# Swaps in a minibinder against acyl-homoserine-lactone synthase

The target is an acyl-homoserine-lactone synthase from Streptosporangiaceae.

Target sequence: MKASPGEKCTQRVVAGRAGELPAWLLDGMFRLRHEVFYERLRWDVRSAHGRERDRYDDCDPVYVIGYADGCEEITGCCRLLPTDGPYMLRDVFSETLRGGHAPCDPAVWELSRLAAGRTWSRGLAAGFGPLARALIWEAFRWVDRNGDTVIGVSSVAVERSVNAMGIATRRFGDGRATRVGNLLCSAYATSTRDFLENALPVPEGELVCGS

Starting binder sequence: MKNLTLDEFYEALSDLAVKFMDDYENAGKKFQETEEYKELLKAFKKQGYTEEEFLERVENIYENMYSMF

Computed backbone of the complex, before any changes:
Amino acid sequence: MKASPGEKCTQRVVAGRAGELPAWLLDGMFRLRHEVFYERLRWDVRSAHGRERDRYDDCDPVYVIGYADGCEEITGCCRLLPTDGPYMLRDVFSETLRGGHAPCDPAVWELSRLAAGRTWSRGLAAGFGPLARALIWEAFRWVDRNGDTVIGVSSVAVERSVNAMGIATRRFGDGRATRVGNLLCSAYATSTRDFLENALPVPEGELVCGS
Amino acid sequence: MKNLTLDEFYEALSDLAVKFMDDYENAGKKFQETEEYKELLKAFKKQGYTEEEFLERVENIYENMYSMF
């Protein structure tokens, strides 16, 4: 039974490849990426018909998607790619490696396209709140079952938000940040074992459905 | 305080902003009220940069705390 606007509902987080996920969930995720990356942040991304997609979506990634169980609102998402295939840090943001070696290892997975929906960002403090933490925990649990390391490139602010969850990040190369457009960015790695042992607990993902 | 580059200021601001995450409802406002924030702004202006340039970096930090490429 769907919740009415204003009723409490629970965030659910699922992980899977496109063929394993309901079509409405995938479509909602691509629309969220358009809203966040194209409209809100004005990043230089390809968007058509209100959906943001890039070539890495054709590389059979694992998607991690949060949604409100009662109203089917997409709350957030991210994307996982194994480093023994194409991935963005090596292909697009190699300057952020600072001379370090790009991984090529089926146990090492890149997390990209992290996006927060309205419920995550509405009324939340800076950094990662409970709903974002639940999604990130599911991403790390998935990689722990299928490998041992998550890597990514982000603004330094996002890296500091990851650190605030209790998680050390190890930057590549000389460990310095790199300017990418108008963002100061870093590339870093985190062990899934370290994450599962040290990160802030997964909270219950209660939220109020939008109108 | 030693002279910092614009990127070093950005990183220092990011470090400070994260320390106020425990106050979800007021993190941005409480961050800007701290002595550490005020000291960074003073140092930034003393190095010849404008307050507008400082605030642009603060806004950029908040806009990007939830997103990854």
């Amino acid at each position: 039974m769907k919740a009415s606007p204003g009723e409490k509902c629970t965030q659910r987080v699922v992980a899977g490849r496109a063929g394993e996920l309901p079509a409405w969930l995938l479509d909602g995720m691509f629309r969220l990426r358009h809203e966040v990356f194209y409209e809100r942040l004005r990043w230089d991304v390809r968007s058509a018909h209100g959906r943001e997609r890039d070539r890495y979506d054709d590389c059979d990634p694992v998607y991690v998607i949060g949604y409100a169980d009662g109203c089917e609102e997409i709350t957030g998402c991210c994307r996982l790619l194994p480093t023994d295939g194409p991935y963005m840090l090596r292909d697009v943001f190699s300057e952020t490696l600072r001379g370090g070696h790009a991984p090529c290892d089926p146990a090492v997975w890149e997390l990209s396209r992290l996006a927060a929906g309205r419920t995550w960002s509405r009324g939340l403090a800076a950094g990662f709140g409970p709903l974002a933490r639940a999604l990130i925990w599911e991403a790390f649990r998935w990689v722990d079952r299928n490998g041992d390391t998550v890597i990514g490139v982000s603004s330094v602010a996002v890296e500091r938000s990851v650190n605030a969850m209790g998680i050390a990040t190890r930057r590549f190369g000389d460990g310095r940040a790199t300017r990418v457009g108008n963002l100061l960015c870093s590339a870093y790695a985190t062990s899934t074992r370290d994450f599962l042992e040290n990160a802030l607990p997964v909270p219950e993902g209660e939220l109020v459905c939008g109108s | 305080m030693k002279n910092l580059t614009l990127d070093e200021f950005y990183e220092a601001l990011s470090d400070l902003a994260v320390k106020f995450m425990d106050d979800y409802e007021n993190a941005g406002k409480k961050f800007q009220e701290t002595e550490e924030y005020k000291e960074l702004l003073k140092a930034f202006k003393k190095q010849g940069y404008t307050e507008e340039e400082f605030l642009e970096r603060v806004e950029n930090i908040y806009e990007n705390m939830y997103s990854m490429f």

Every structure and every effect on binding here is computed by a predictive model, not measured.

## Variant 1: D7N

Q: Binder D7, in helix 1, forms a salt bridge with target R179 and rests against target L184. What happens when it becomes asparagine?

A: The variant comes out about level in the prediction, and the starting design remains the running best. N7 keeps the L184 contact but loses the salt bridge, suggesting that a neutral, polar side chain of similar shape is enough in this design.

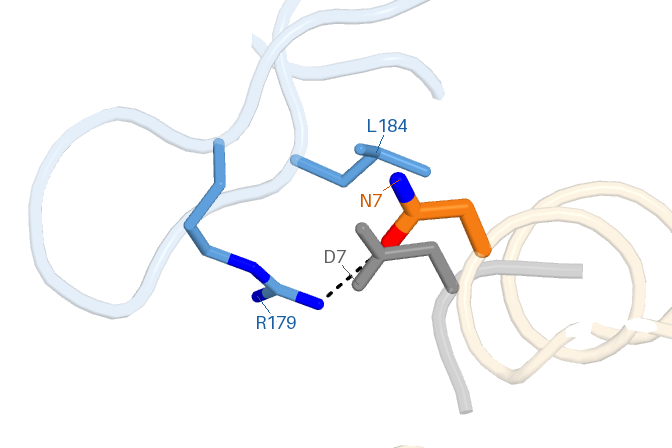
Binder swap D7N beside target R179 and L184, with the old side chain gray, the new one orange and target residues blue. Throughout, dashed lines are the polar contacts of just the one model drawn; some don't hold up in repeat predictions, and the text doesn't count them.

## Variant 2: D7L

Q: What if leucine replaces binder D7, with its contacts to target R179 and L184?

A: It falls far behind the running best in the prediction. The model cannot place L7 reliably, so there are no new contacts to interpret. Since asparagine is tolerated, the trouble may be putting a wholly nonpolar side chain beside a charged arginine.

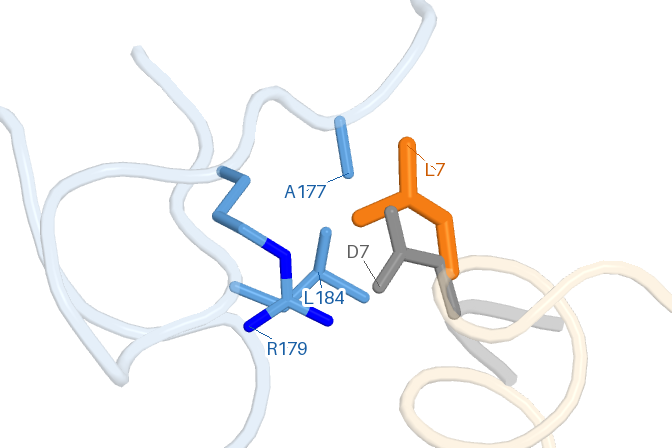
Binder swap D7L with target A177, R179 and L184.

## Variant 3: V18L

Q: Binder V18, in helix 1, lies against target R160. How does the longer leucine fare?

A: It underperforms the running best in silico. L18 still meets R160, but contacts shift elsewhere: binder E11 gains target L184 and loses its salt bridge with target R171. The extra bulk may nudge the helix out of position.

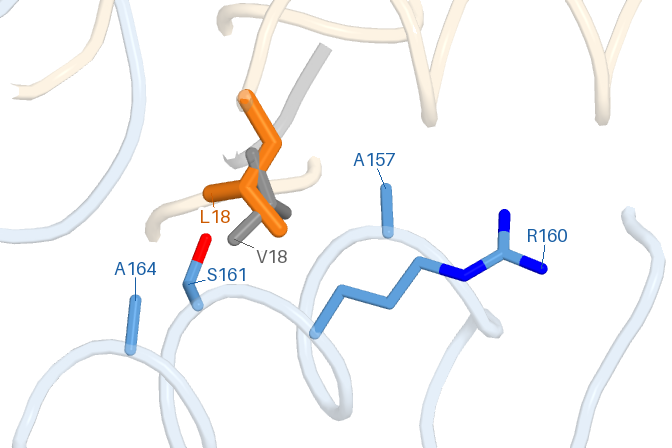
Binder swap V18L with target A157, R160, S161 and A164.

## Variant 4: N60Y

Q: Binder N60, in helix 4, only grazes target N182 and L183. What does a tyrosine do here?

A: By the model, this variant is less likely to bind than the running best. Y60 settles against L183, but binder D7 loses target L184, and binder E11 loses its salt bridges with target R160 and R171. Accommodating the ring seems to come at the expense of helix 1.

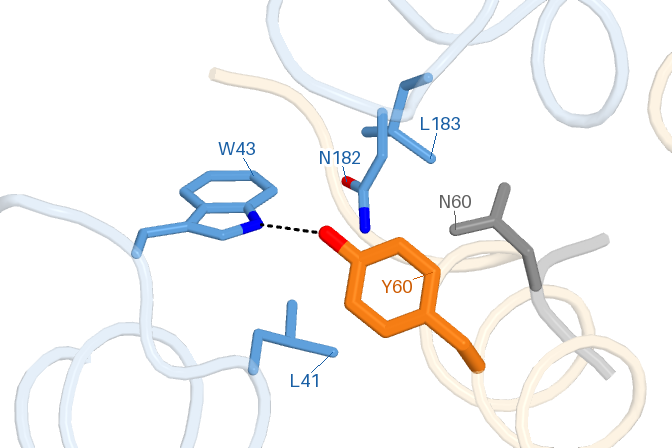
Binder swap N60Y with target L41, W43, N182 and L183.

## Variant 5: F69N

Q: The binder's C-terminal F69 nestles among target W43, F93, V153, L183 and C185, while its backbone hydrogen-bonds to both the backbone and side chain of target R113. What follows a swap to asparagine?

A: The model scores it below the running best. N69 keeps W43 and F93 and hydrogen-bonds to the R113 side chain, but loses the other three contacts and the bond between backbones. Either the lost bond or the polar amide in largely nonpolar surroundings could be responsible.

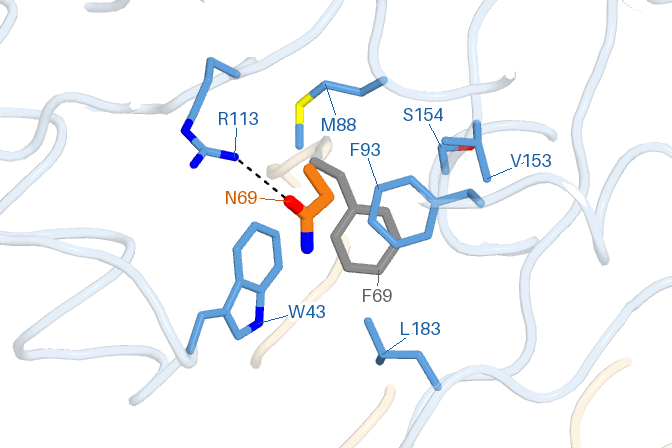
Binder swap F69N with target residues including W43, F93, R113 and V153.

## Variant 6: E63K

Q: Binder E63, in helix 4, hardly reaches target L41. What comes of reversing its charge with lysine?

A: The variant comes out ahead in the prediction, and E63K is carried forward in the new running best. K63 lies against L41, and elsewhere binder E11 picks up target L184. Lysine's longer hydrocarbon stem probably suits leucine better than glutamate does, though the change of charge may also contribute.

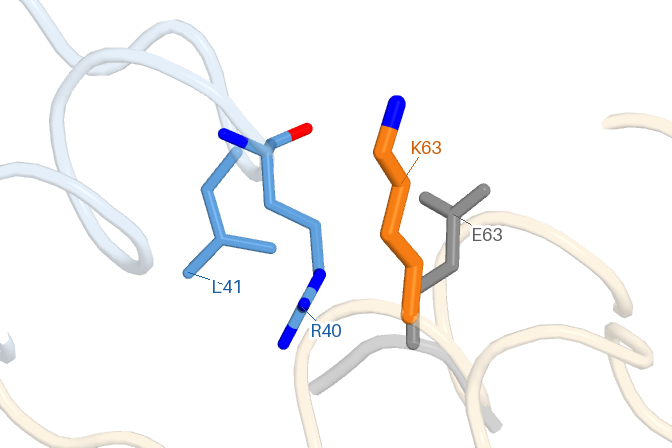
Binder swap E63K with target R40 and L41.

## Variant 7: F20M

Q: Binder F20, in the loop after helix 1, just brushes target A125. How does methionine compare?

A: It underperforms the running best in silico. M20 makes no consistent contact with the target, so the contacts do not explain the result. The aromatic ring might instead help shape the binder's own loop.

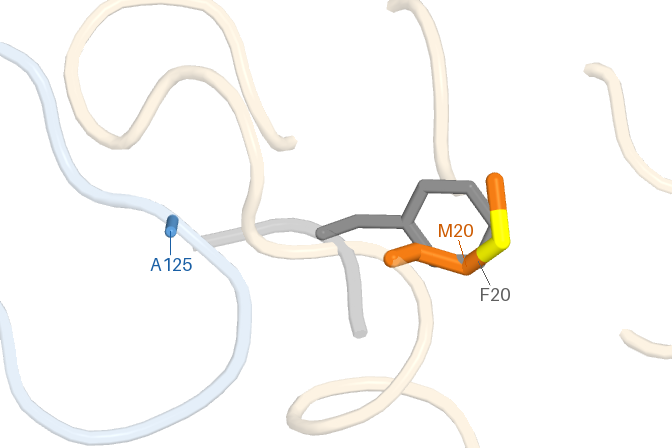
Binder swap F20M with target A125.

## Variant 8: K63W

Q: Binder K63 now rests on target L41. What if tryptophan takes its place?

A: The prediction puts this variant behind the running best. W63 contacts target R40 instead of L41, and binder E25 gains a salt bridge with target R122. Neither glutamate nor tryptophan engages L41 as lysine does, and neither is positive, so either feature could explain the preference.

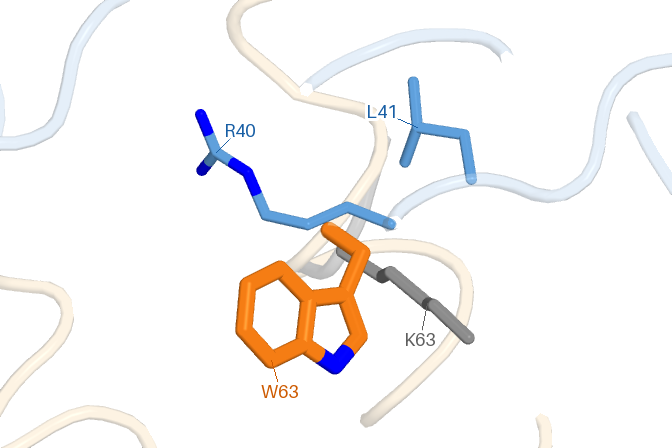
Binder swap K63W with target R40 and L41.

## Variant 9: F69L

Q: Binder F69 touches target W43, F93, V153, L183 and C185 and hydrogen-bonds to target R113. How does leucine, smaller but still hydrophobic, do?

A: It scores below the running best in the model. L69 retains W43, F93 and V153, and its backbone still bonds to the R113 side chain. Like asparagine, however, it loses L183, C185 and the bond to the R113 backbone. Hydrophobic character alone appears insufficient.

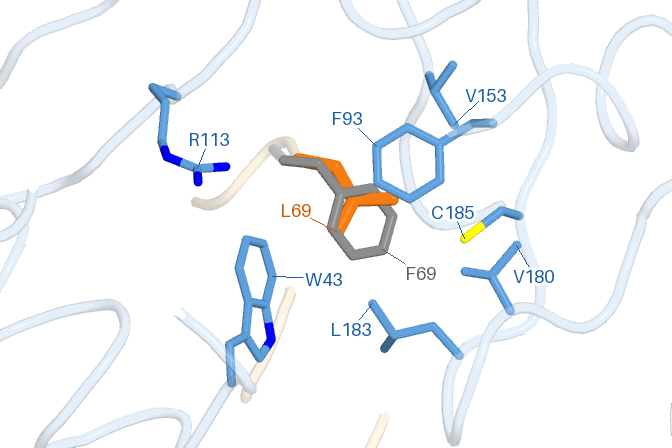
Binder swap F69L with target residues including W43, F93, R113, V153 and C185.

## Variant 10: S67F

Q: Binder S67, in the C-terminal tail, sits against target W43. What is the effect of phenylalanine?

A: Binding is less likely than for the running best, by the model. F67 contacts target V36, L41 and A116 in place of W43, and binder N64 loses its hydrogen bond to that tryptophan. The ring finds hydrophobic partners but probably disturbs its neighbors in doing so.

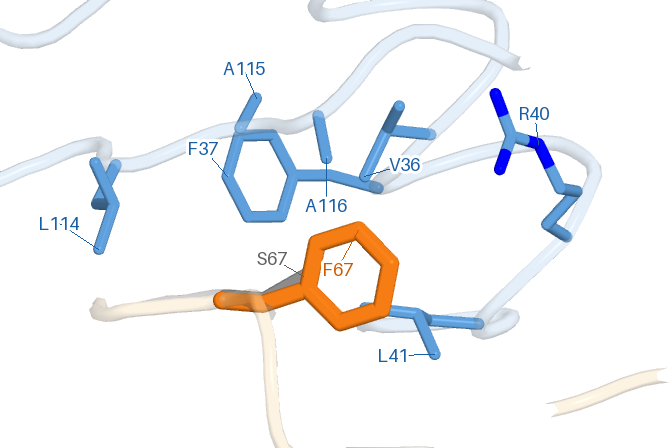
Binder swap S67F with target residues including V36, F37, L41 and A116.

## Variant 11: S14Y

Q: Binder S14, in helix 1, lies against target V156 and A157. What happens with tyrosine there?

A: The variant underperforms the running best in silico by a wide margin. Y14 keeps both contacts and adds target L184, including a hydrogen bond to its backbone, while binder M65 loses A157. Despite the added contacts, the ring may be too large for a spot where the helix runs close to the target.

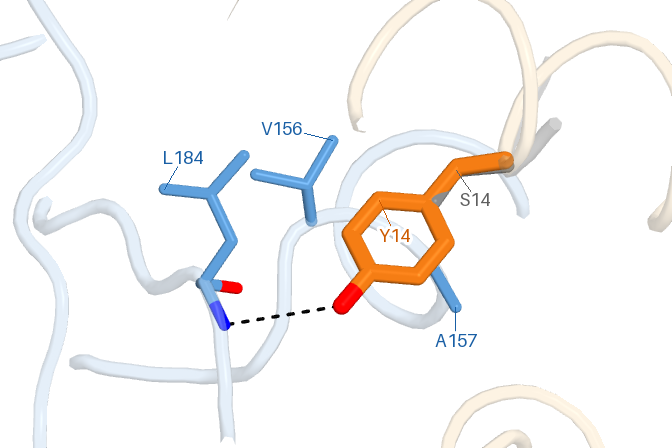
Binder swap S14Y with target V156, A157 and L184.

## Variant 12: F69P

Q: Binder F69 still sits among target W43, F93, V153, L183 and C185, with its backbone bonded to target R113. What does proline do?

A: It outperforms the running best in silico, so F69P is carried forward alongside E63K. P69 touches W43, F93 and V153, just as leucine does, but keeps the backbone-to-backbone bond with R113 that leucine and asparagine lose. Elsewhere, binder V18 gains target S161, and binder N60 hydrogen-bonds to target N182.

Proline's ring restricts the backbone and may hold the chain end in a shape suited to that R113 bond, outweighing the loss of L183 and C185.

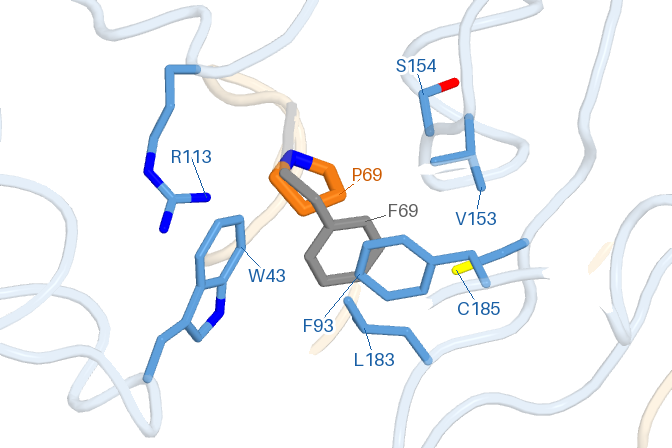
Binder swap F69P with target residues including W43, F93, R113 and V153.

## Variant 13: D22M

Q: Binder D22, in the loop after helix 1, has only glancing contact with target S121 and L124. How does methionine fare?

A: It comes out behind the running best in the prediction. M22 reaches target A126, G127, F128 and A164, but two backbone hydrogen bonds disappear: binder V18 to target G127, and binder M21 to target A125. Tucking in the methionine probably pulls the loop out of that pairing.

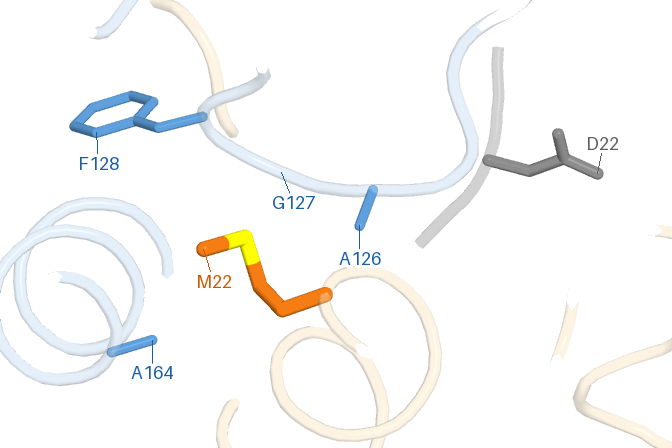
Binder swap D22M, with the old binder overlaid on the new pose, beside target A126, G127, F128 and A164.

## Variant 14: M21I

Q: Binder M21, in the same loop, touches target L124 and G127 and shares a backbone hydrogen bond with target A125. What changes with isoleucine?

A: The model scores the variant below the running best. I21 contacts target A126 and G127, while binder V18 loses target S161 and binder Y24 loses target R40 and R118. Isoleucine branches close to the backbone and may fit this loop less easily than flexible methionine.

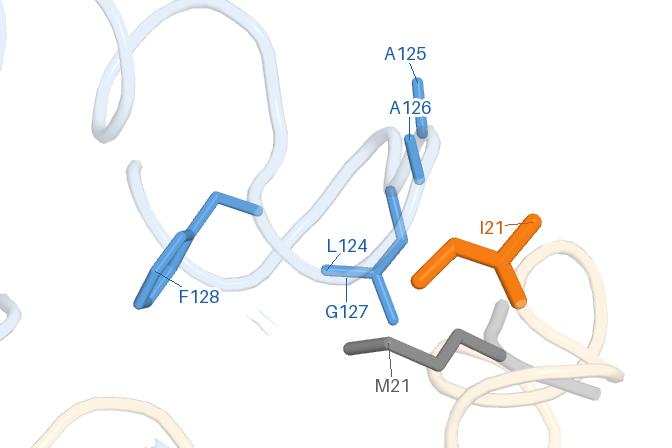
Binder swap M21I, with the old binder overlaid on the new pose, beside target L124 through F128.

## Variant 15: S67A

Q: In the running best, binder S67 lightly skims target V36, F37, L41, W43, L114 and V158. What if a swap to alanine removes its hydroxyl?

A: This variant is less likely to bind, by the model. A67 rests against W43, but binder M21 loses target L124, and binder Y24 and E25 both lose target R118. Local contacts offer no clear explanation. With phenylalanine also behind, serine's mix of small size and polarity may matter.

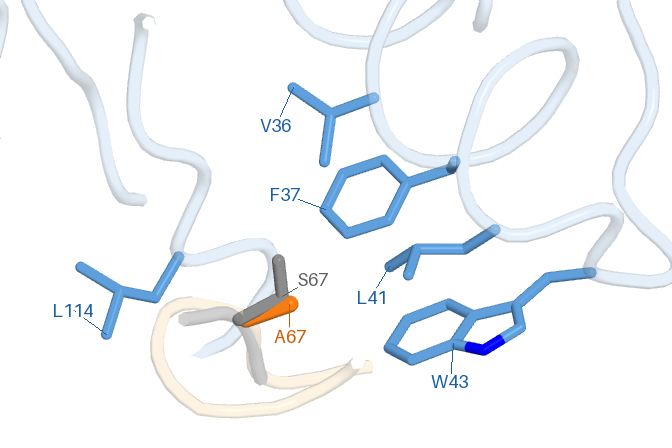
Binder swap S67A with target V36, F37, L41, W43 and L114.

## Variant 16: D7N

Q: Binder D7 still pairs with target R179 and touches target L184. How does asparagine fare with E63K and F69P in place?

A: It comes out far behind the running best in the prediction. As before, N7 keeps L184 and loses the salt bridge. This time, binder R57 also sits close to the like-charged R179, and binder Y10, V18 and M21 lose target V156, S161 and L124, respectively.

Aspartate may be needed here to offset repulsion between the arginines. A swap that is neutral in one design can be costly in a close relative.

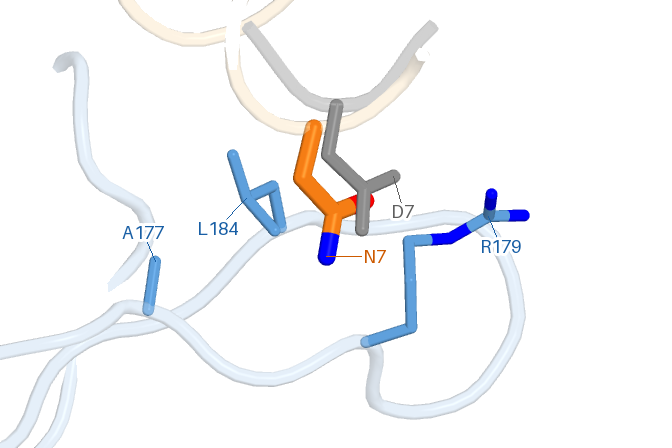
Binder swap D7N with target A177, R179 and L184.

## The overall best design

The best design carries E63K and F69P. It comes out far ahead of the start in the prediction, and the model is confident about its interface.

Final binder sequence: MKNLTLDEFYEALSDLAVKFMDDYENAGKKFQETEEYKELLKAFKKQGYTEEEFLERVENIYKNMYSMP

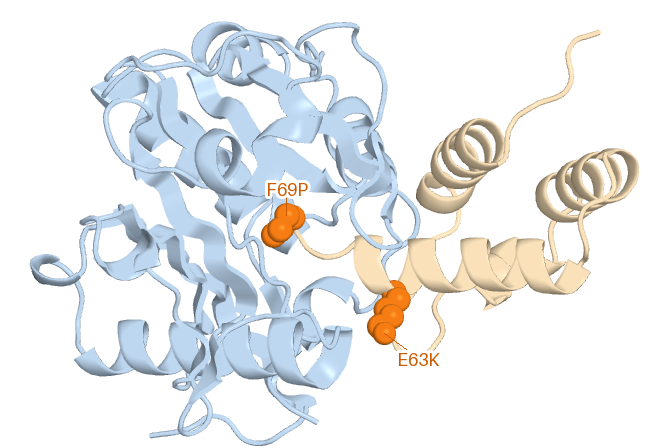
The whole final complex, with the target pale blue, the binder pale orange and the side chains changed by E63K and F69P as orange spheres.

## What this target wants from a binder

Along helix 1, the predictions favor acidic side chains facing the target's arginines. Binder D7 pairs with target R179, binder E11 with target R160 and R171, and binder D15 with target R160, though only D7 is tested directly. Compact residues are preferred nearby: serine over tyrosine at binder position 14, and valine over leucine at 18.

In the following loop, the predictions favor keeping binder F20, M21 and D22, with backbone hydrogen bonds from this region to target A125 and G127. In helix 4, they favor polar N60 beside target N182 and long, positive K63 against target L41.

In the tail, the model prefers small, polar serine at binder position 67. Binder M68, never swapped, lies among target L111, L114, S154 and V158. Proline does best of the residues tried at binder position 69, combining nonpolar contact with target W43, F93 and V153 with a bond to the backbone of target R113.

The predictions argue against removing the charge at binder position 7, breaking those backbone bonds, or adding aromatic bulk at binder positions 14, 60, 63 and 67. Each of those aromatic swaps makes new contacts yet comes out behind, so judge a swap by what happens across the whole modelled interface.